Design review of a minibinder against glutamate-rich protein GrpB from Bacillales

Target sequence: MEEVTVSDYNRDWMLDFKHEKEKLIFTLKDVIQGIEHIGSTAVPGLSAKPLIDMMIGVSDIEGVTETHKELLAAIGYEYVYHSHFPERRFFRKGLWRAGTHHLHIYKYESDHWHSNLLFRNYLINHREVASEYNDLKLELEERFKTDRVKYTEAKGPFIESTIRKAKLEIERNPENIIFKKRRIEYE

Starting binder sequence: SRLRRLLRYLQRVASQLPPPEPAKASPWSQYDGDDDAGVPPEQALRIDIKQMKRAVAAYEAARRAGAPDVDELEALAQAFGENALEAVDEIRQ

The two are predicted to dock like this:
């Protein structure tokens, strides 16, 4: 049974994302509208499980075809079917229980796309909140050392609260460009 | 071969199982969770078999070609096979 292990921030996580981004852009260039490093490994200085979360935005989620799934599998990303989440396609890379990368595909600029950016960017811009999250994860790692499901579930209230706070901040300062989308440049 | 025998065994086990249930995740796990954590072992087994089958085919092609990565491909196929056996153990538990 895999244990929960929270590691100190590793600068190589950003380089790892960059290498995977190049492969993903090449593989999905006919549908990709954006790609972002998300989650805790995208927040400098934040301790995390060493698992790179990425998201890709597409114009239409139904445009992610079986051919795309086959192309992703050829570079190590296997599709995982989740019920009750038709707005996302989820892929993972690595051995089971020793995954190295998670890929989330959403409609570009959808609520899920924006909420991922809000969570990441709020932690980047609010060091005290990131520090609270760091302490929480270390506490949960100790408490749920052999229960990855409960470890993940227990982070939920913090994640929800952080996204809610980020949404309020945007409403007060709508010209804040840190939440603007990125364009993918081809060629 | 040893890898092909293991792969056939795993495929036979999977063929005797009902279709796997979909994975479950908490509402907030997509933002910084571990969406692998809620995957049932029956779905994991089928994913591992697919990865193993791909790795075995690549190993066999590399072996025939005398390619320099043949040992790495063999190790990868073995790792997926061993991971699949862990899923079988969980199903039996």
């Amino acid at each position: 049974m895999e244990e929960v292990t929270v590691s100190d921030y590793n600068r190589d996580w950003m380089l790892d994302f960059k290498h995977e981004k190049e492969k993903l852009i090449f593989t999905l260039k006919d549908v990709i509208q954006g790609i972002e490093h998300i989650g805790s490994t995208a927040v400098p200085g934040l301790s995390a499980k060493p698992l790179i979360d990425m998201m890709i935005g597409v114009s239409d989620i139904e445009g992610v075809t079986e051919t795309h799934k086959e192309l992703l599998a050829a570079i190590g990303y296997e599709y995982v079917y989740h019920s009750h989440f038709p707005e996302r396609r989820f892929f993972r890379k690595g051995l089971w229980r020793a995954g190295t990368h998670h890929l989330h595909i959403y409609k570009y600029e959808s609520d899920h796309w924006h909420s991922n950016l809000l969570f990441r960017n709020y932690l980047i811009n609010h060091r005290e909140v990131a520090s609270e999250y760091n302490d929480l994860k270390l506490e949960l790692e100790e408490r749920f050392k052999t229960d990855r499901v409960k470890y993940t579930e227990a982070k939920g209230p913090f994640i929800e609260s952080t996204i809610r706070k980020a949404k309020l901040e945007i409403e007060r300062n709508p010209e804040n460009i840190i939440f603007k989308k990125r364009r993918i440049e081809y060629e | 071969s040893r890898l092909r025998r293991l792969l056939r065994y795993l495929q036979r086990v999977a063929s005797q199982l009902p279709p796997p249930e979909p994975a479950k995740a908490s509402p907030w796990s997509q933002y910084d969770g571990d969406d692998d954590a809620g995957v049932p072992p029956e779905q994991a087994l089928r994913i591992d078999i697919k990865q193993m089958k791909r790795a075995v085919a690549a190993y066999e092609a590399a072996r025939r070609a005398g390619a320099p990565d043949v040992d790495e491909l063999e190790a990868l196929a073995q790792a997926f096979g061993e991971n699949a056996l862990e899923a079988v153990d969980e199903i039996r538990q």

All structures here are computer models of the binder with its target, and every binding outcome is a prediction drawn from them, not a measurement.

1. F80K/N83L lowers computed binding, so the starting design remains the incumbent. In the binder's third helix, F80 rests against target L95, while N83 touches target W96 and hydrogen-bonds to its backbone. Neither replacement holds a steady contact. Losing this grip on the target loop probably explains the drop, though the step does not separate the two substitutions.

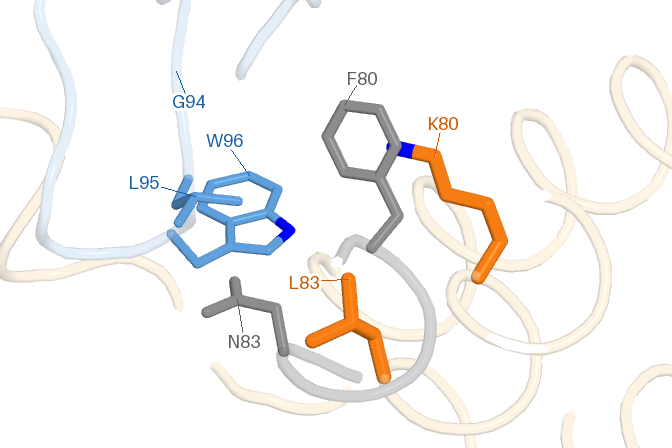
F80K/N83L near target G94, L95 and W96, with old side chains in gray, new ones in orange and target residues in blue. These views use one predicted model apiece and draw its polar contacts as dashes; a bond that most other predictions lack is treated as absent in the text.

2. A25Q/N83L ranks about level with the incumbent and is not kept. Binder L83 again gives up the bond to target W96, but now leans on target L95. In the binder loop, Q25 reaches target H82 and H84. Leucine at 83 is thus tolerable in this pairing, which casts suspicion on F80K in step 1.

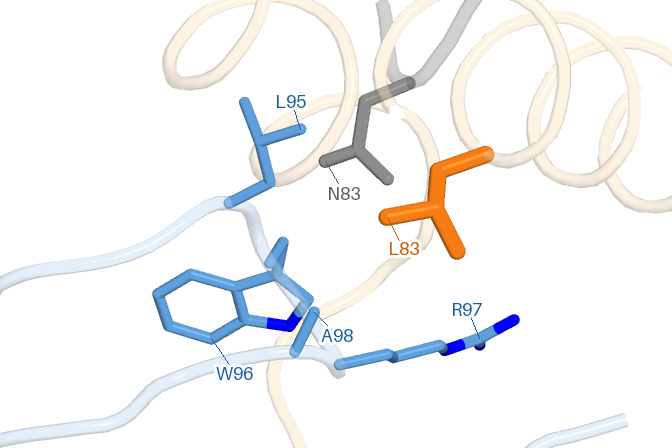
N83L beside target L95, W96, R97 and A98.

3. Y31F/D35I is predicted to bind worse. Both positions lie in the binder loop. F31 stays against target S115, N116, I159 and I163, but lacks the hydroxyl that bonded to target H112. I35 trades a salt bridge with target R88 and a backbone hydrogen bond to target H82 for nonpolar contact. Either loss of polar chemistry could contribute.

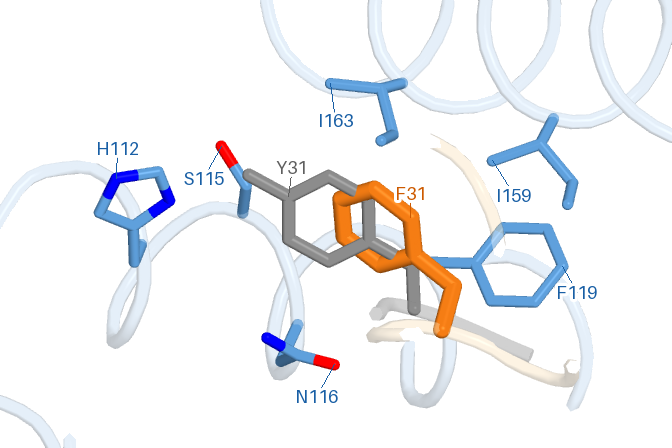
Y31F among target H112, S115, N116, F119, I159 and I163.

4. With K24L/Y31H, computed binding goes down. Binder loop position 24 only grazes the target with either side chain. H31 hydrogen-bonds to target S115 in place of H112 and remains beside target I159 and I163. A more polar ring may suit these hydrophobic neighbors less well, although K24L cannot be cleared.

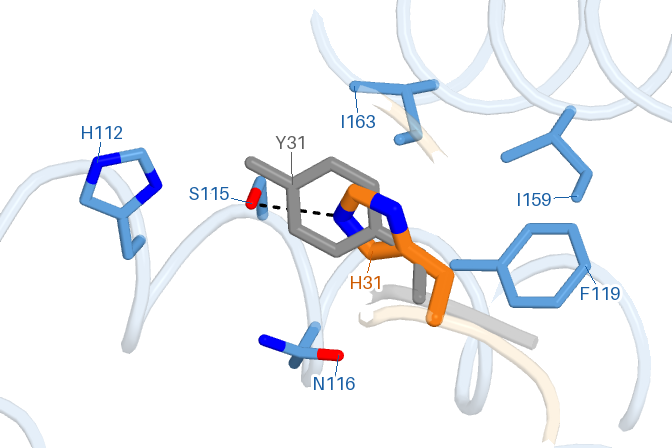
Y31H with target H112, S115, F119, I159 and I163.

5. D32A/D36L ranks far worse. In the binder loop, D32 hydrogen-bonds to target S40 and Y133 and forms a salt bridge with target K155; alanine retains only a touch on that lysine. L36 still lies against target R92 and W96 but cannot pair with the arginine's charge. The large drop plausibly reflects stripping carboxylates from sites rich in hydrogen-bond donors and positive charge, with each substitution's share unknown.

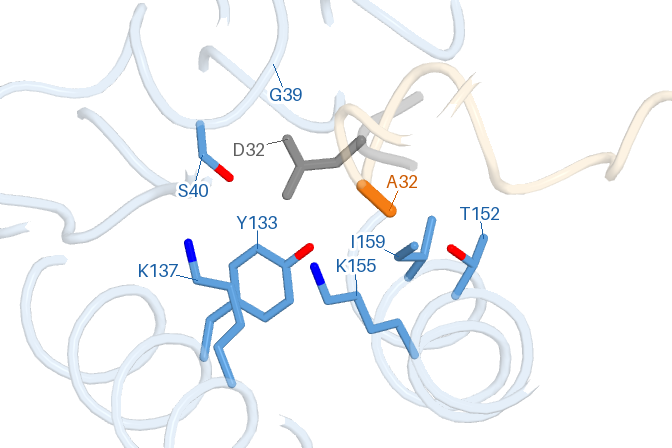
D32A near target G39, S40, Y133, K137 and K155.

6. D34L/A37R makes a poorer predicted binder. Binder loop residue D34 pairs with target K49 and R148, whereas leucine finds no stable partner. A37 fits against target R148 and V149, which the longer arginine only skims. Removing an acid and adding a base both seem ill suited to this positively charged patch.

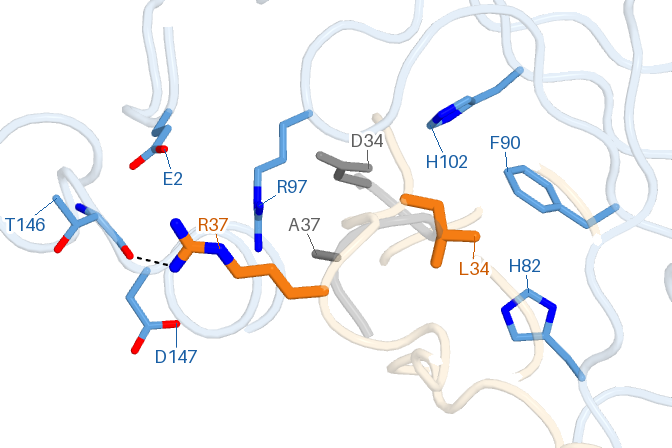
D34L/A37R with target E2, R97, H102, T146 and D147.

7. Y31L/D35M ranks worse than the incumbent. Binder L31 stays near target S115, N116 and I159 but loses H112 and I163. M35 preserves the backbone hydrogen bond to target H82 and lies along target R88 without a salt bridge. As in step 3, positions 31 and 35 change together, so the cost cannot be assigned to one.

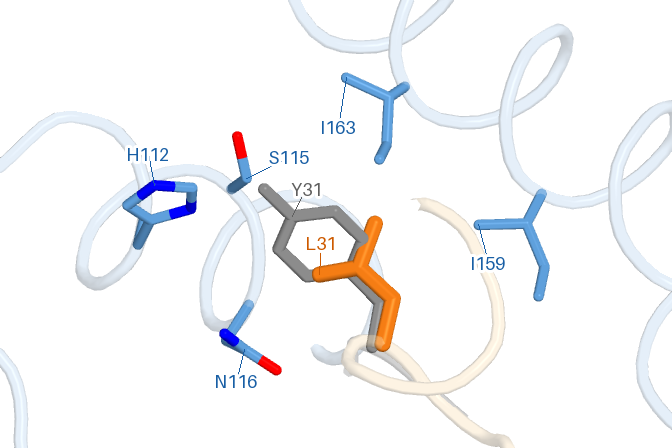
Y31L among target H112, S115, N116, I159 and I163.

8. For D36Q/F80Y, computed binding falls. Binder Y80 covers target L95 much as phenylalanine does. Q36 gains hydrogen bonds to target H102 and the backbone of target R97, but gives up the salt bridge with target R92. Together with step 5, this suggests that the charge at 36 matters and that neutral hydrogen bonds are a weak replacement.

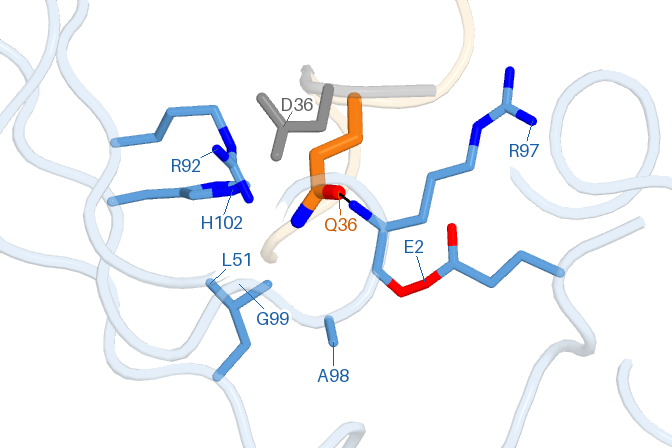
D36Q near target R92, R97, G99 and H102.

9. S29N/Y31V leaves computed binding essentially unchanged, and the incumbent stays. Binder loop position 29 scarcely reaches target T152 before or after. V31 contacts target S115, N116, F119, I159 and I163 without bonding to H112. Neither an aromatic ring nor that bond appears essential, which points toward position 35 in steps 3 and 7. Binder W28 also loses contact with target G156, I159 and E160, at no evident net cost.

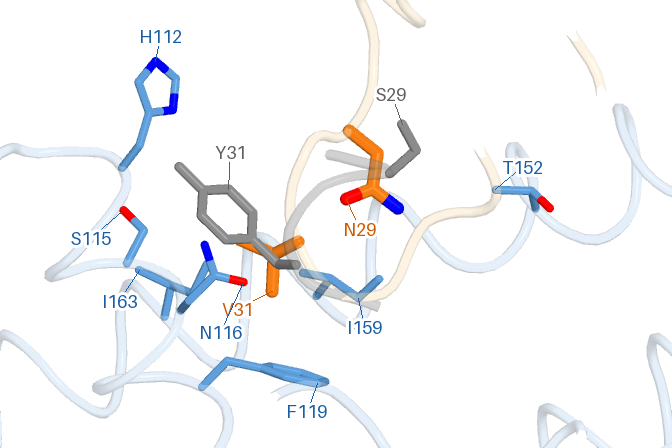
S29N/Y31V with target H112, S115, F119, T152, I159 and I163.

10. P22G/A25P is predicted to bind about as well as the incumbent and is set aside. Glycine at binder loop position 22 loses most of proline's contact with target Y81 and S83, while the new proline at 25 meets target H82. The changes may offset each other, or both may matter little.

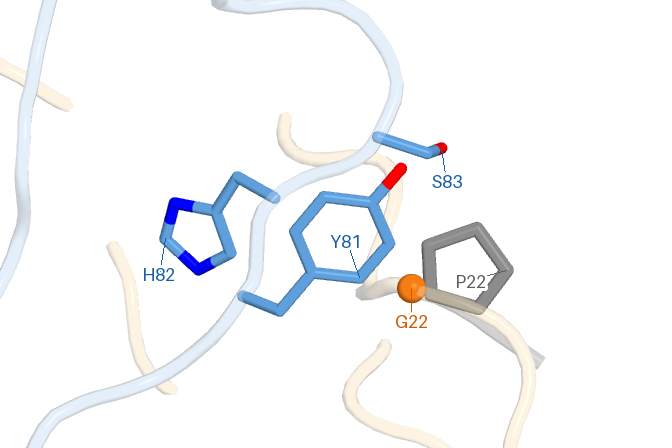
P22G beside target Y81, H82 and S83.

11. D35L/V39Y is a poorer predicted binder. The larger Y39 extends this binder loop position's reach from target W96 to V80 and R92. L35 touches target F90 and H102, but the salt bridge to target R88 and the backbone bond to target H82 disappear. A hydrophobic residue at 35 again accompanies a decline, this time with binder Y31 intact.

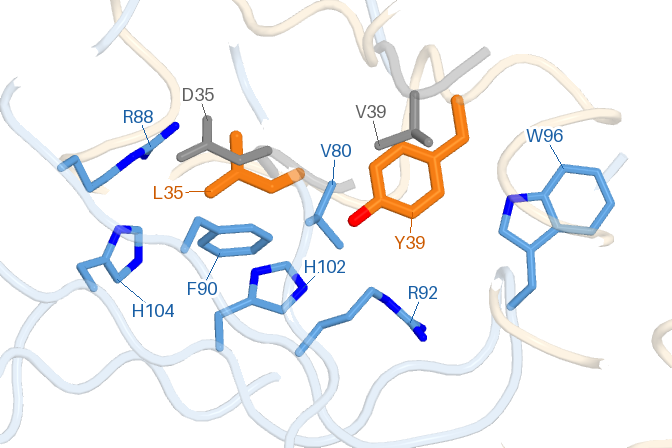
D35L/V39Y among target V80, R88, F90, R92, W96 and H102.

12. P22G/G33S raises computed binding and becomes the incumbent. Binder G33 only brushes the target, whereas serine at this loop position hydrogen-bonds to target D53 through both backbone and side chain, and also to target H102. G22 again loosens contact with target Y81 and S83. A small hydroxyl serving these polar strand residues is an appealing explanation, but serine is not tested alone.

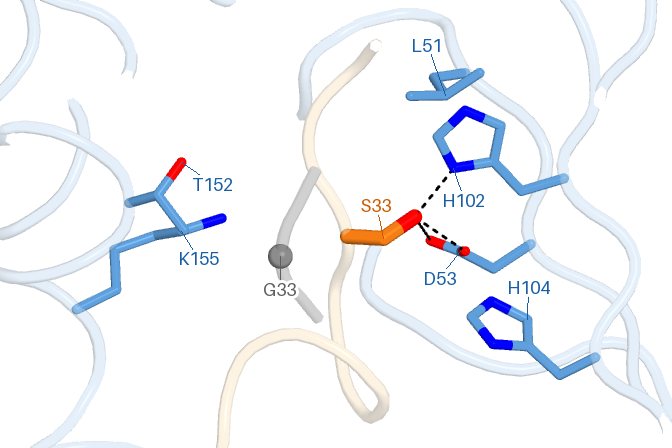
G33S near target L51, D53, H102 and H104.

13. V39E/E42R is predicted to bind far worse. In the incumbent, binder V39 sits against target W96, and E42 in the second helix has no lasting target contact. The variant cannot be placed reliably on the target, so its contacts offer no explanation. Putting a charge against the tryptophan may be costly, but so may the charge reversal at 42.

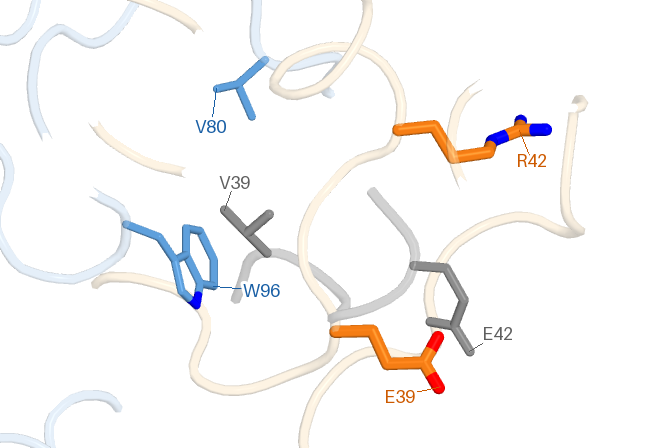
V39E/E42R overlaid on the incumbent's pose, near target V80 and W96.

14. A23G/D35G sends computed binding sharply down. Binder G23 keeps its backbone pairing with target Y81 but loses contact with target H82. In this incumbent, binder D35 forms a salt bridge with target R92 and hydrogen-bonds to target A98, G99, H102 and R148; glycine keeps none of these bonds. That loss could explain the result, as could the flexibility that two more glycines give the loop.

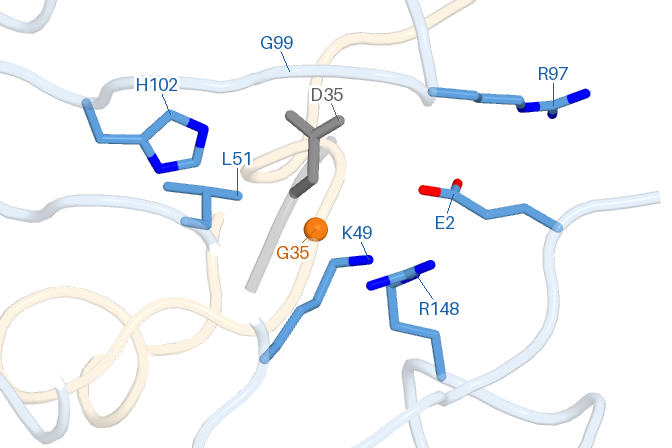
D35G with target R97, G99, H102 and R148.

15. W28Y/D48L ranks better and is carried forward as the incumbent. In the binder loop, Y28 keeps tryptophan's contact with target G156, I159 and E160, loses I163 and adds a hydrogen bond to E160. In the second helix, L48 settles against target W96, which aspartate hardly reached, and binder P41 and A87 also close on that ring. Fuller hydrophobic cover of W96 is a plausible source of the gain, which comes even though binder D35 loses its contacts.

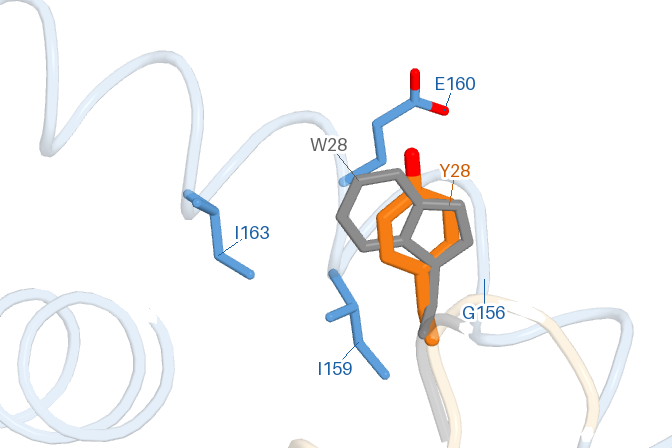
W28Y beside target G156, I159, E160 and I163.

16. Y28W/S33G ranks about the same, so the incumbent stands. Binder W28 occupies the same patch without the hydrogen bond to target E160. G33 loses serine's side-chain bond, but its backbone bonds to target K49, D53 and R148, which may compensate. Undoing both earlier substitutions at little net cost suggests that D48L drives the gain in step 15 and that serine at 33 is optional in this setting.

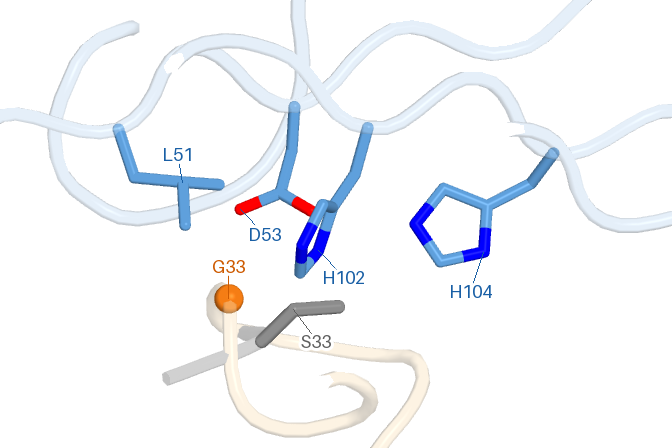
S33G near target L51, D53, H102 and H104.

The best design is the incumbent from step 15, carrying P22G/W28Y/G33S/D48L. It is predicted to bind far better than the starting design, and its interface is modeled with confidence.

Final binder sequence: SRLRRLLRYLQRVASQLPPPEGAKASPYSQYDSDDDAGVPPEQALRILIKQMKRAVAAYEAARRAGAPDVDELEALAQAFGENALEAVDEIRQ

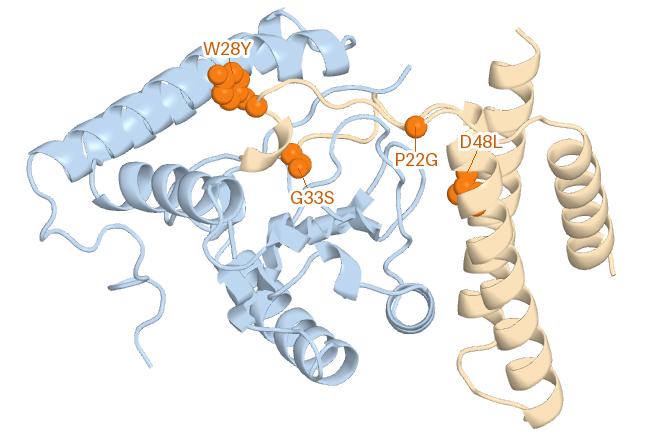
The final complex, with the target in pale blue, the binder in pale orange and side chains that differ from the start as orange spheres.

The predictions favor a binder with an acidic loop facing the target's polar and basic residues. In the final model, binder D32 engages target S40, Y133 and K155, D34 engages target T152 and K155, and D36 pairs with target R92. Every variant that replaces one of these aspartates ranks worse, although always alongside a second substitution. The same holds for binder D35, so aspartate is the safer choice there even though the final contacts do not show why.

Nearby, the predictions accept tyrosine or tryptophan at binder position 28, and serine or glycine at 33, where hydrogen bonds can reach target D53. Position 31 takes tyrosine or, paired with S29N, valine against target I159 and I163. Binder A23 supplies backbone pairing with target Y81 and S83 and is worth keeping.

On the helices, the predictions favor hydrophobic cover for target L95 and W96, with leucine at binder position 48 and phenylalanine at 80, supported by P41, A44, A79, N83 and A87. The changes to avoid are neutralizing the loop aspartates and, more tentatively, placing arginine at 37 or 42 or a charged side chain at 39 or 80.